# Mutating a minibinder against a restriction-modification specificity protein

The target is a type I restriction modification DNA specificity domain-containing protein from Flavobacteriaceae.

Target sequence: MKLSNIAKITSGINGRRNPEGSIYYLSARDFISSHEIDTQTAPSLMPSSKMDRHFLEKGDVLVLSKGHHGFTAHTYQGEKQPAVASSIFMVLKNIESTVMPKYLVWFINLSTTQNELIKYGRGSVLPAINKTILGDLTIDVPDLKTQHIIVTLDQLKKQETRIIKQLDQLKTTKLELQLKSKTI

Starting binder: MILTASEPKKLLKYYEKFIKENPDDIKKLFGGDDDDDDDIIKMLRTPLNLFKTDIRFLETLKQ

The two are predicted to dock like this:
Amino acid sequence: MKLSNIAKITSGINGRRNPEGSIYYLSARDFISSHEIDTQTAPSLMPSSKMDRHFLEKGDVLVLSKGHHGFTAHTYQGEKQPAVASSIFMVLKNIESTVMPKYLVWFINLSTTQNELIKYGRGSVLPAINKTILGDLTIDVPDLKTQHIIVTLDQLKKQETRIIKQLDQLKTTKLELQLKSKTI
Amino acid sequence: MILTASEPKKLLKYYEKFIKENPDDIKKLFGGDDDDDDDIIKMLRTPLNLFKTDIRFLETLKQ
């Protein structure tokens, strides 16, 4: 199924950051994972009547349109409101009820999907994609139960990897302290 | 930022619940017409055994 048949694809907006702003202006650095915004992210955009059609809603998906590290997708979970995406993002809105937003993010973030996007992307130095290239992406859409199992397994494996890394750091620190204690 | 024993315990609970609630669906997805599908279930369960020792380690750091 083509992505353009699954969601409405829009661009993020340009804006000038202002510390007095009341609207969250989400950039790539604001996402600490596929589904999570940094708790330290503060609002930075002044209100404008032009923003009404650009406000993010829970379940929207943000896809980087350019970047050295690929065209990474993220879900907006409805935290940090009101919010708009910066123009570095394309926004997937009105996602069909037969497709979980988290599944769509998982599928887009697959290395095979990213390689496909790079193949059709533009620019030799900094790869870029547009609405047409992204919209023409073919998404494998199994039933919702299968989507849920895939998303759950991916999330569990990512949590496992994070915990193993943190454990290794703690064990290394404990060993260093124990060895240091032997020098006195 | 600091890892506590609650995080690996929570993950173990989610793995056990997920495998228990979805045995046929996991088997269907991984296409088991033979015993090799048990290897995928074992792979999903392998972290559970490793974390037991690590949970005890983390509990000692709490003090």

All structures and changes in binding described here are computed predictions, not measurements.

## The helices facing target L153 and L156

What does L44Y, in the binder's second helix, do to the starting design?

Predicted affinity is essentially unchanged, so the starting sequence remains the working design. Tyrosine rests against target L153 as leucine does. Elsewhere, binder Y15 gains hydrogen bonds to the backbone of target L156 and K157, while binder P47 leaves target E160. The larger ring seems to fit without adding much.

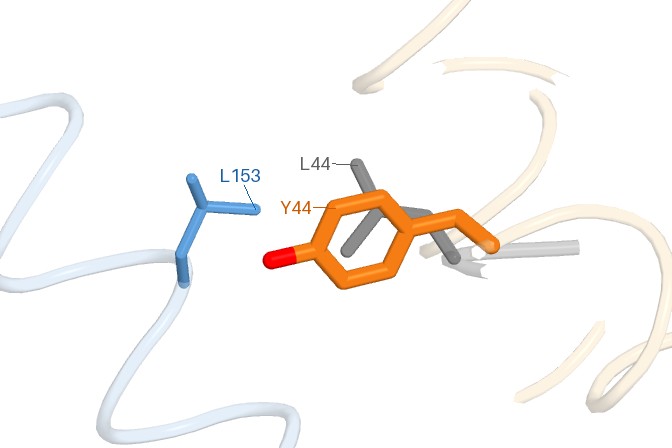
L44Y beside target L153, with the old side chain gray, the new one orange and target residues blue. Here and below, any dashes link polar atoms that lie close in one sampled model; only those that persist from model to model count as bonds in the text.

How does a mutant combining D25Y and L29F in the first helix with L58F in the second fare?

It scores below the working design and is dropped. Originally, D25 forms a salt bridge with target K145, D25 and L29 touch target I149, and L58 meets target L167. The mutant has no reliably modelled position on the target. Lost charge pairing or bulky rings could be responsible, but their effects cannot be separated.

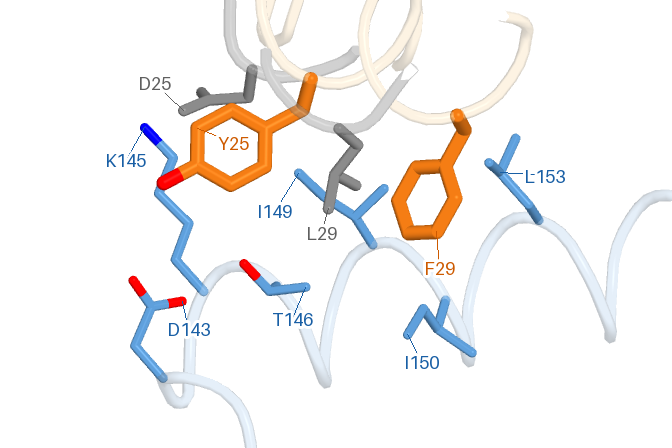
D25Y and L29F near target K145, T146, I149, I150 and L153.

What follows from Y15M, in the first helix?

The score is about level, and the mutation is not kept. Methionine lies against target L156 just as tyrosine does, suggesting that a flexible nonpolar chain can replace the ring here.

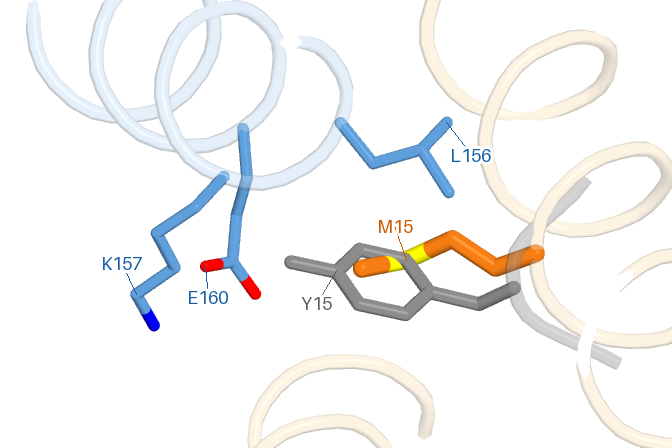
Y15M with target L156, K157 and E160.

## The N-terminal loop and the helices

What happens with L3V in the binder's opening loop, plus L11M and F18Q in its first helix?

The modelled interaction gets weaker, and none is retained. In the working design, L3 covers target I163, Q166, L167 and L170; L11 meets L156, Q159, E160 and I163; and F18 covers I149, T152, L153 and L156. The mutant's placement is uncertain. Shortening one side chain and making another polar may erode this largely hydrophobic contact.

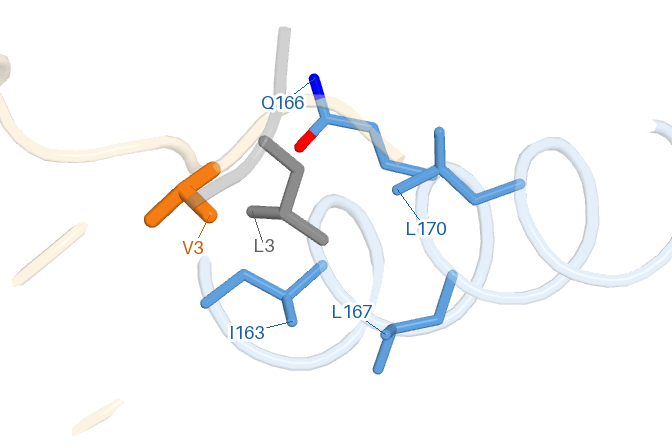
L3V laid onto the earlier design's pose, near target I163, Q166, L167 and L170.

How do L3I, Y15N and the second-helix mutation F57E perform together?

This mutant is inferior by the score and is set aside. It puts polar groups in place of Y15, which touches target L156, and F57, which lies along target L170, K171 and K174. With no dependable bound structure, no single mutation can be blamed.

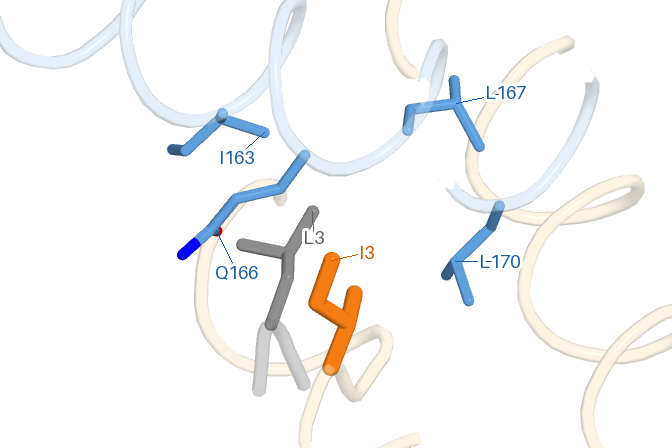
L3I near target I163, Q166, L167 and L170.

What about L3I alone?

Predicted affinity holds steady, and the working design stays as it is. Isoleucine keeps target I163, Q166 and L167 but loses L170, while binder Y15 gains a hydrogen bond to target E160. The preceding decline therefore probably involves Y15N, F57E or the combination.

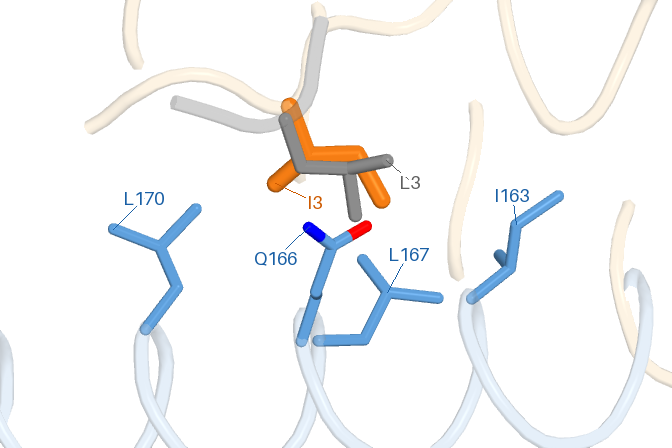
L3I with target I163, Q166, L167 and L170.

What if L3I comes with L50V and D54F, both in the second helix?

Predicted affinity increases greatly, and this mutant becomes the working design. L50 has no steady contact, whereas V50 reaches target E160, I163 and I164. D54 touches target L167 and pairs with K171; F54 gives up that salt bridge and lies across I163, Q166 and L167.

The binder also shifts. Its I3 loses steady contact and its L11 leaves target L156, Q159 and E160, while binder P47 and F51 reach L156. Better hydrophobic coverage by the second helix is a plausible explanation, though neither L50V nor D54F is tested alone.

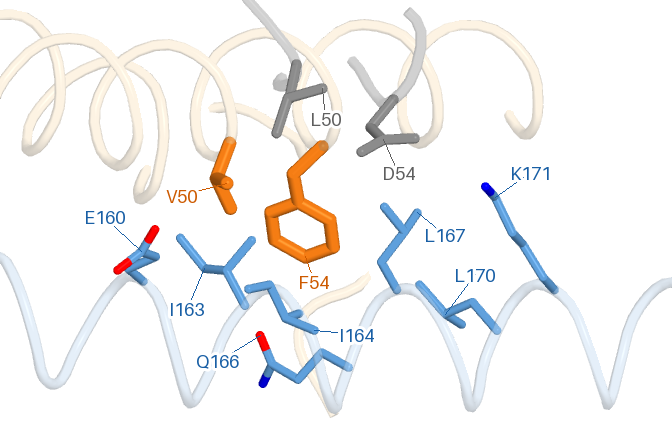
D54F and L50V near target E160, I163, I164, Q166, L167 and K171.

## The first helix, from target Q159 to K145

What does Y15N do by itself?

It is expected to reduce affinity and is not adopted. Tyrosine now touches target T152 and L156. Asparagine keeps L156 and hydrogen-bonds to target Q159, which binder L11 also regains, but it loses T152. In this setting, the polar bond may not repay the lost packing.

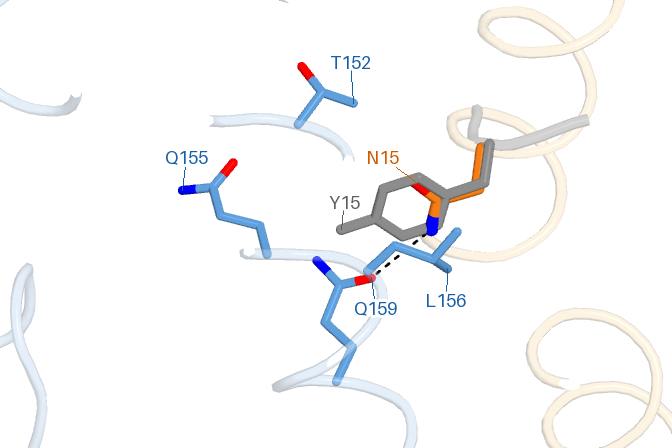
Y15N with target T152, Q155, L156 and Q159.

How does D25L compare with the working design?

It scores far below, so aspartate stays. Leucine still touches target K145 and I149, and binder F18 adds target H148, but the salt bridge to K145 disappears. Since the two side chains are similar in size, the negative charge is probably what matters.

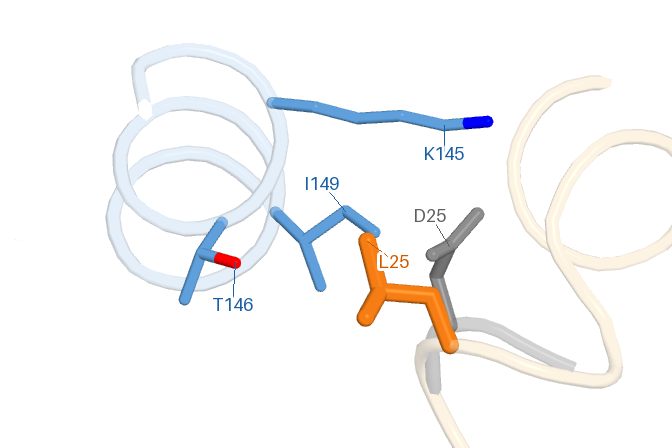
D25L with target K145, T146 and I149.

## The second helix toward target K174

What comes of L44E, P47W and F57R together?

The modelled interaction gets much weaker, and all are discarded. In the working design, L44 meets target L153, P47 meets L156 and E160, and F57 spans L167, L170, K171 and K174. The mutant cannot be placed with confidence. A charge against leucine, an oversized ring or arginine facing lysines could each contribute.

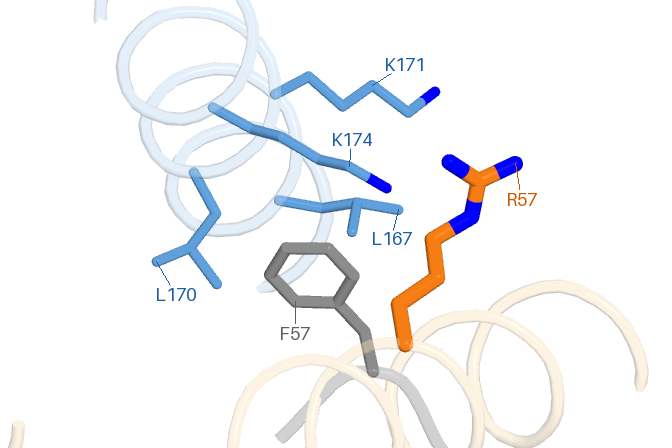
F57R near target L167, L170, K171 and K174.

What is the effect of F57E alone?

It is expected to enhance affinity and joins the working design. Glutamate loses the ring's contact with target L170 but keeps L167 and K171, adding a salt bridge and a backbone hydrogen bond with K174. Elsewhere, binder E7 pairs with target R162, and binder L11 and F18 reach target Q159 and L153, respectively. An acid plausibly suits the nearby lysines, although the earlier combination containing F57E shows that it guarantees no gain.

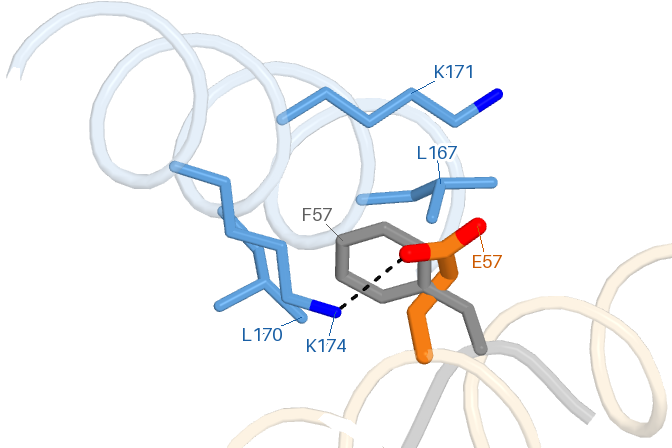
F57E with target L167, L170, K171 and K174.

## Both helices along the target's hydrophobic face

How does the first helix respond to E7K, F18V and L29M?

Predicted affinity decreases sharply, and the working design is unchanged. K7 loses the salt bridge that E7 makes with target R162. F18 covers target I149, T152 and L153, but the smaller V18 reaches only T152. M29 adds target I149 to leucine's contact with I150. The lost ring and reversed charge are likely costs, though neither is isolated.

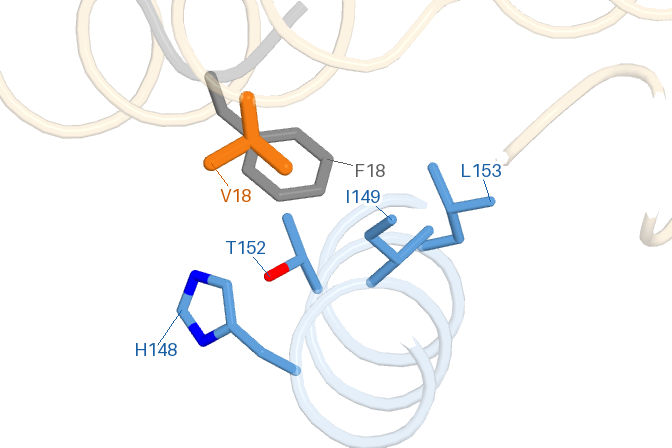
F18V with target H148, I149, T152 and L153.

What does adding a hydroxyl through F51Y do in the second helix?

The mutant is far inferior by the score, so phenylalanine stays. Both rings touch target L156, Q159 and I163, while the mutant loses binder E7's bridge to target R162 and binder L11's contact with Q159. The unchanged ring contacts do not explain so large a drop; a polar group may be poorly accommodated here.

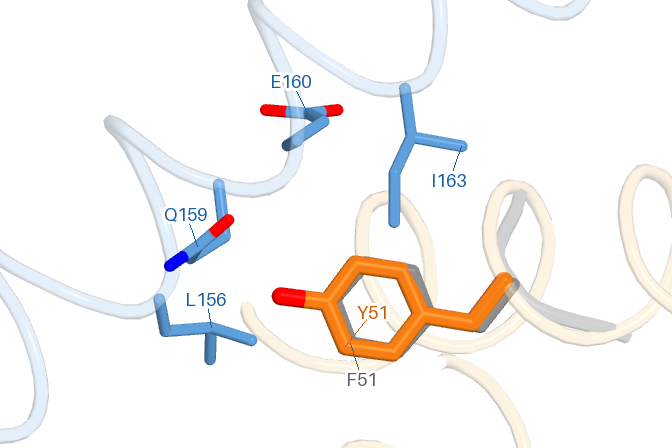
F51Y with target L156, Q159, E160 and I163.

Where do P8A and Y15N in the first helix, with P47M in the second, leave the design?

The modelled interaction gets stronger, and all three enter the working design. Neither P8 nor A8 steadily touches the target. N15 again trades target T152 for a hydrogen bond to Q159, while M47 adds target K157 to proline's contacts with L156 and E160. Binder I3 returns to the interface at target R162, I163 and Q166, although the E7 salt bridge and F18's contact with target L153 are among the losses.

Because Y15N alone lowers the score of an earlier design, the gain probably depends on its companions or the changed background. Methionine's reach may help, as may replacing helical prolines.

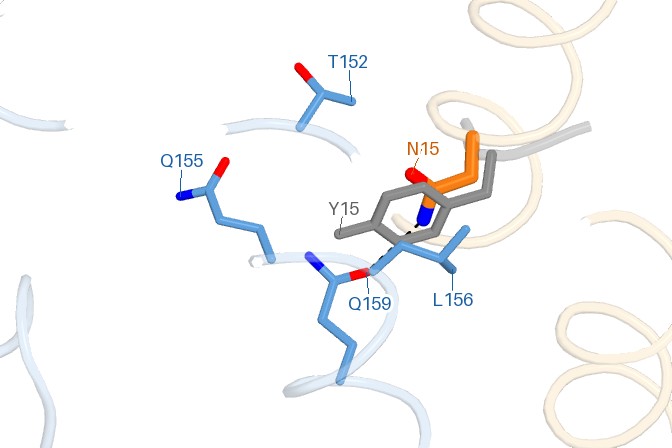
Y15N near target T152, Q155, L156 and Q159.

What results from I26E in the first helix, with M47Q and F51S in the second?

Predicted affinity decreases greatly, and the mutant is dropped. I26 only grazes target I149 and L153, but M47 lies along L156, K157 and E160, and F51 covers L156, Q159, E160 and I163. No trustworthy bound arrangement emerges. Making all these side chains polar probably strips away hydrophobic packing.

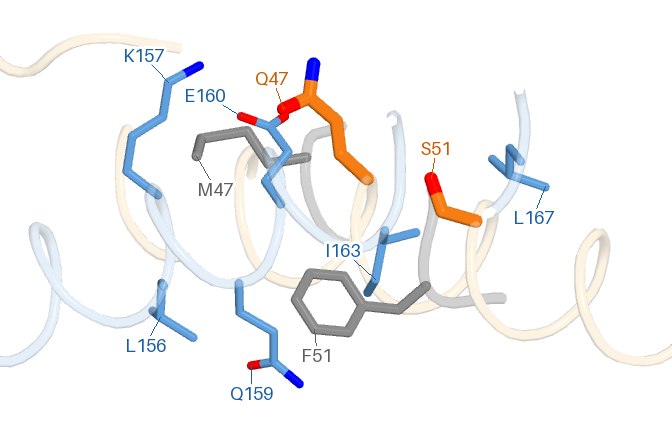
F51S and M47Q near target L156, K157, Q159, E160 and I163.

## The interface as a whole

The best design carries L3I, P8A, Y15N, P47M, L50V, D54F and F57E. It scores far above the start, and its interface is predicted with confidence.

Final binder: MIITASEAKKLLKYNEKFIKENPDDIKKLFGGDDDDDDDIIKMLRTMLNVFKTFIRELETLKQ

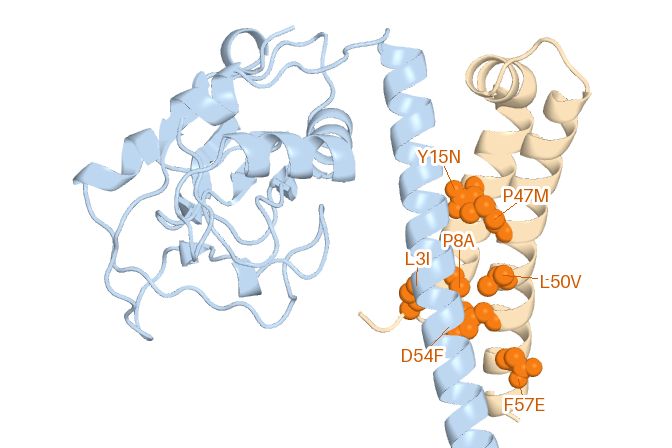
The final complex, with the target pale blue, the binder pale orange and side chains that differ from the start as orange spheres.

The predictions favor nonpolar coverage of the target helix from I149 to L170. Binder F18 covers I149 and T152, F30 and L44 meet L153, and M47 and F51 share L156. Farther along, binder I3, V50, F51 and F54 surround target I163, with F54 extending to L167 and L170. Support for unmodified phenylalanine at 51 is direct, whereas V50, F54 and M47 are favored only as parts of combinations.

Acidic side chains are favored near the lysines at either end: binder D25 for target K145, and binder E57 near K171 and K174, although E57 retains only its L167 contact in the final model. Binder positions 3, 15 and 44 tolerate some nonpolar or aromatic swaps in the starting design, and asparagine at 15 appears to depend on context. The predictions argue against removing the charge at 25, adding a hydroxyl at 51, or making several hydrophobic contact residues smaller or more polar at once.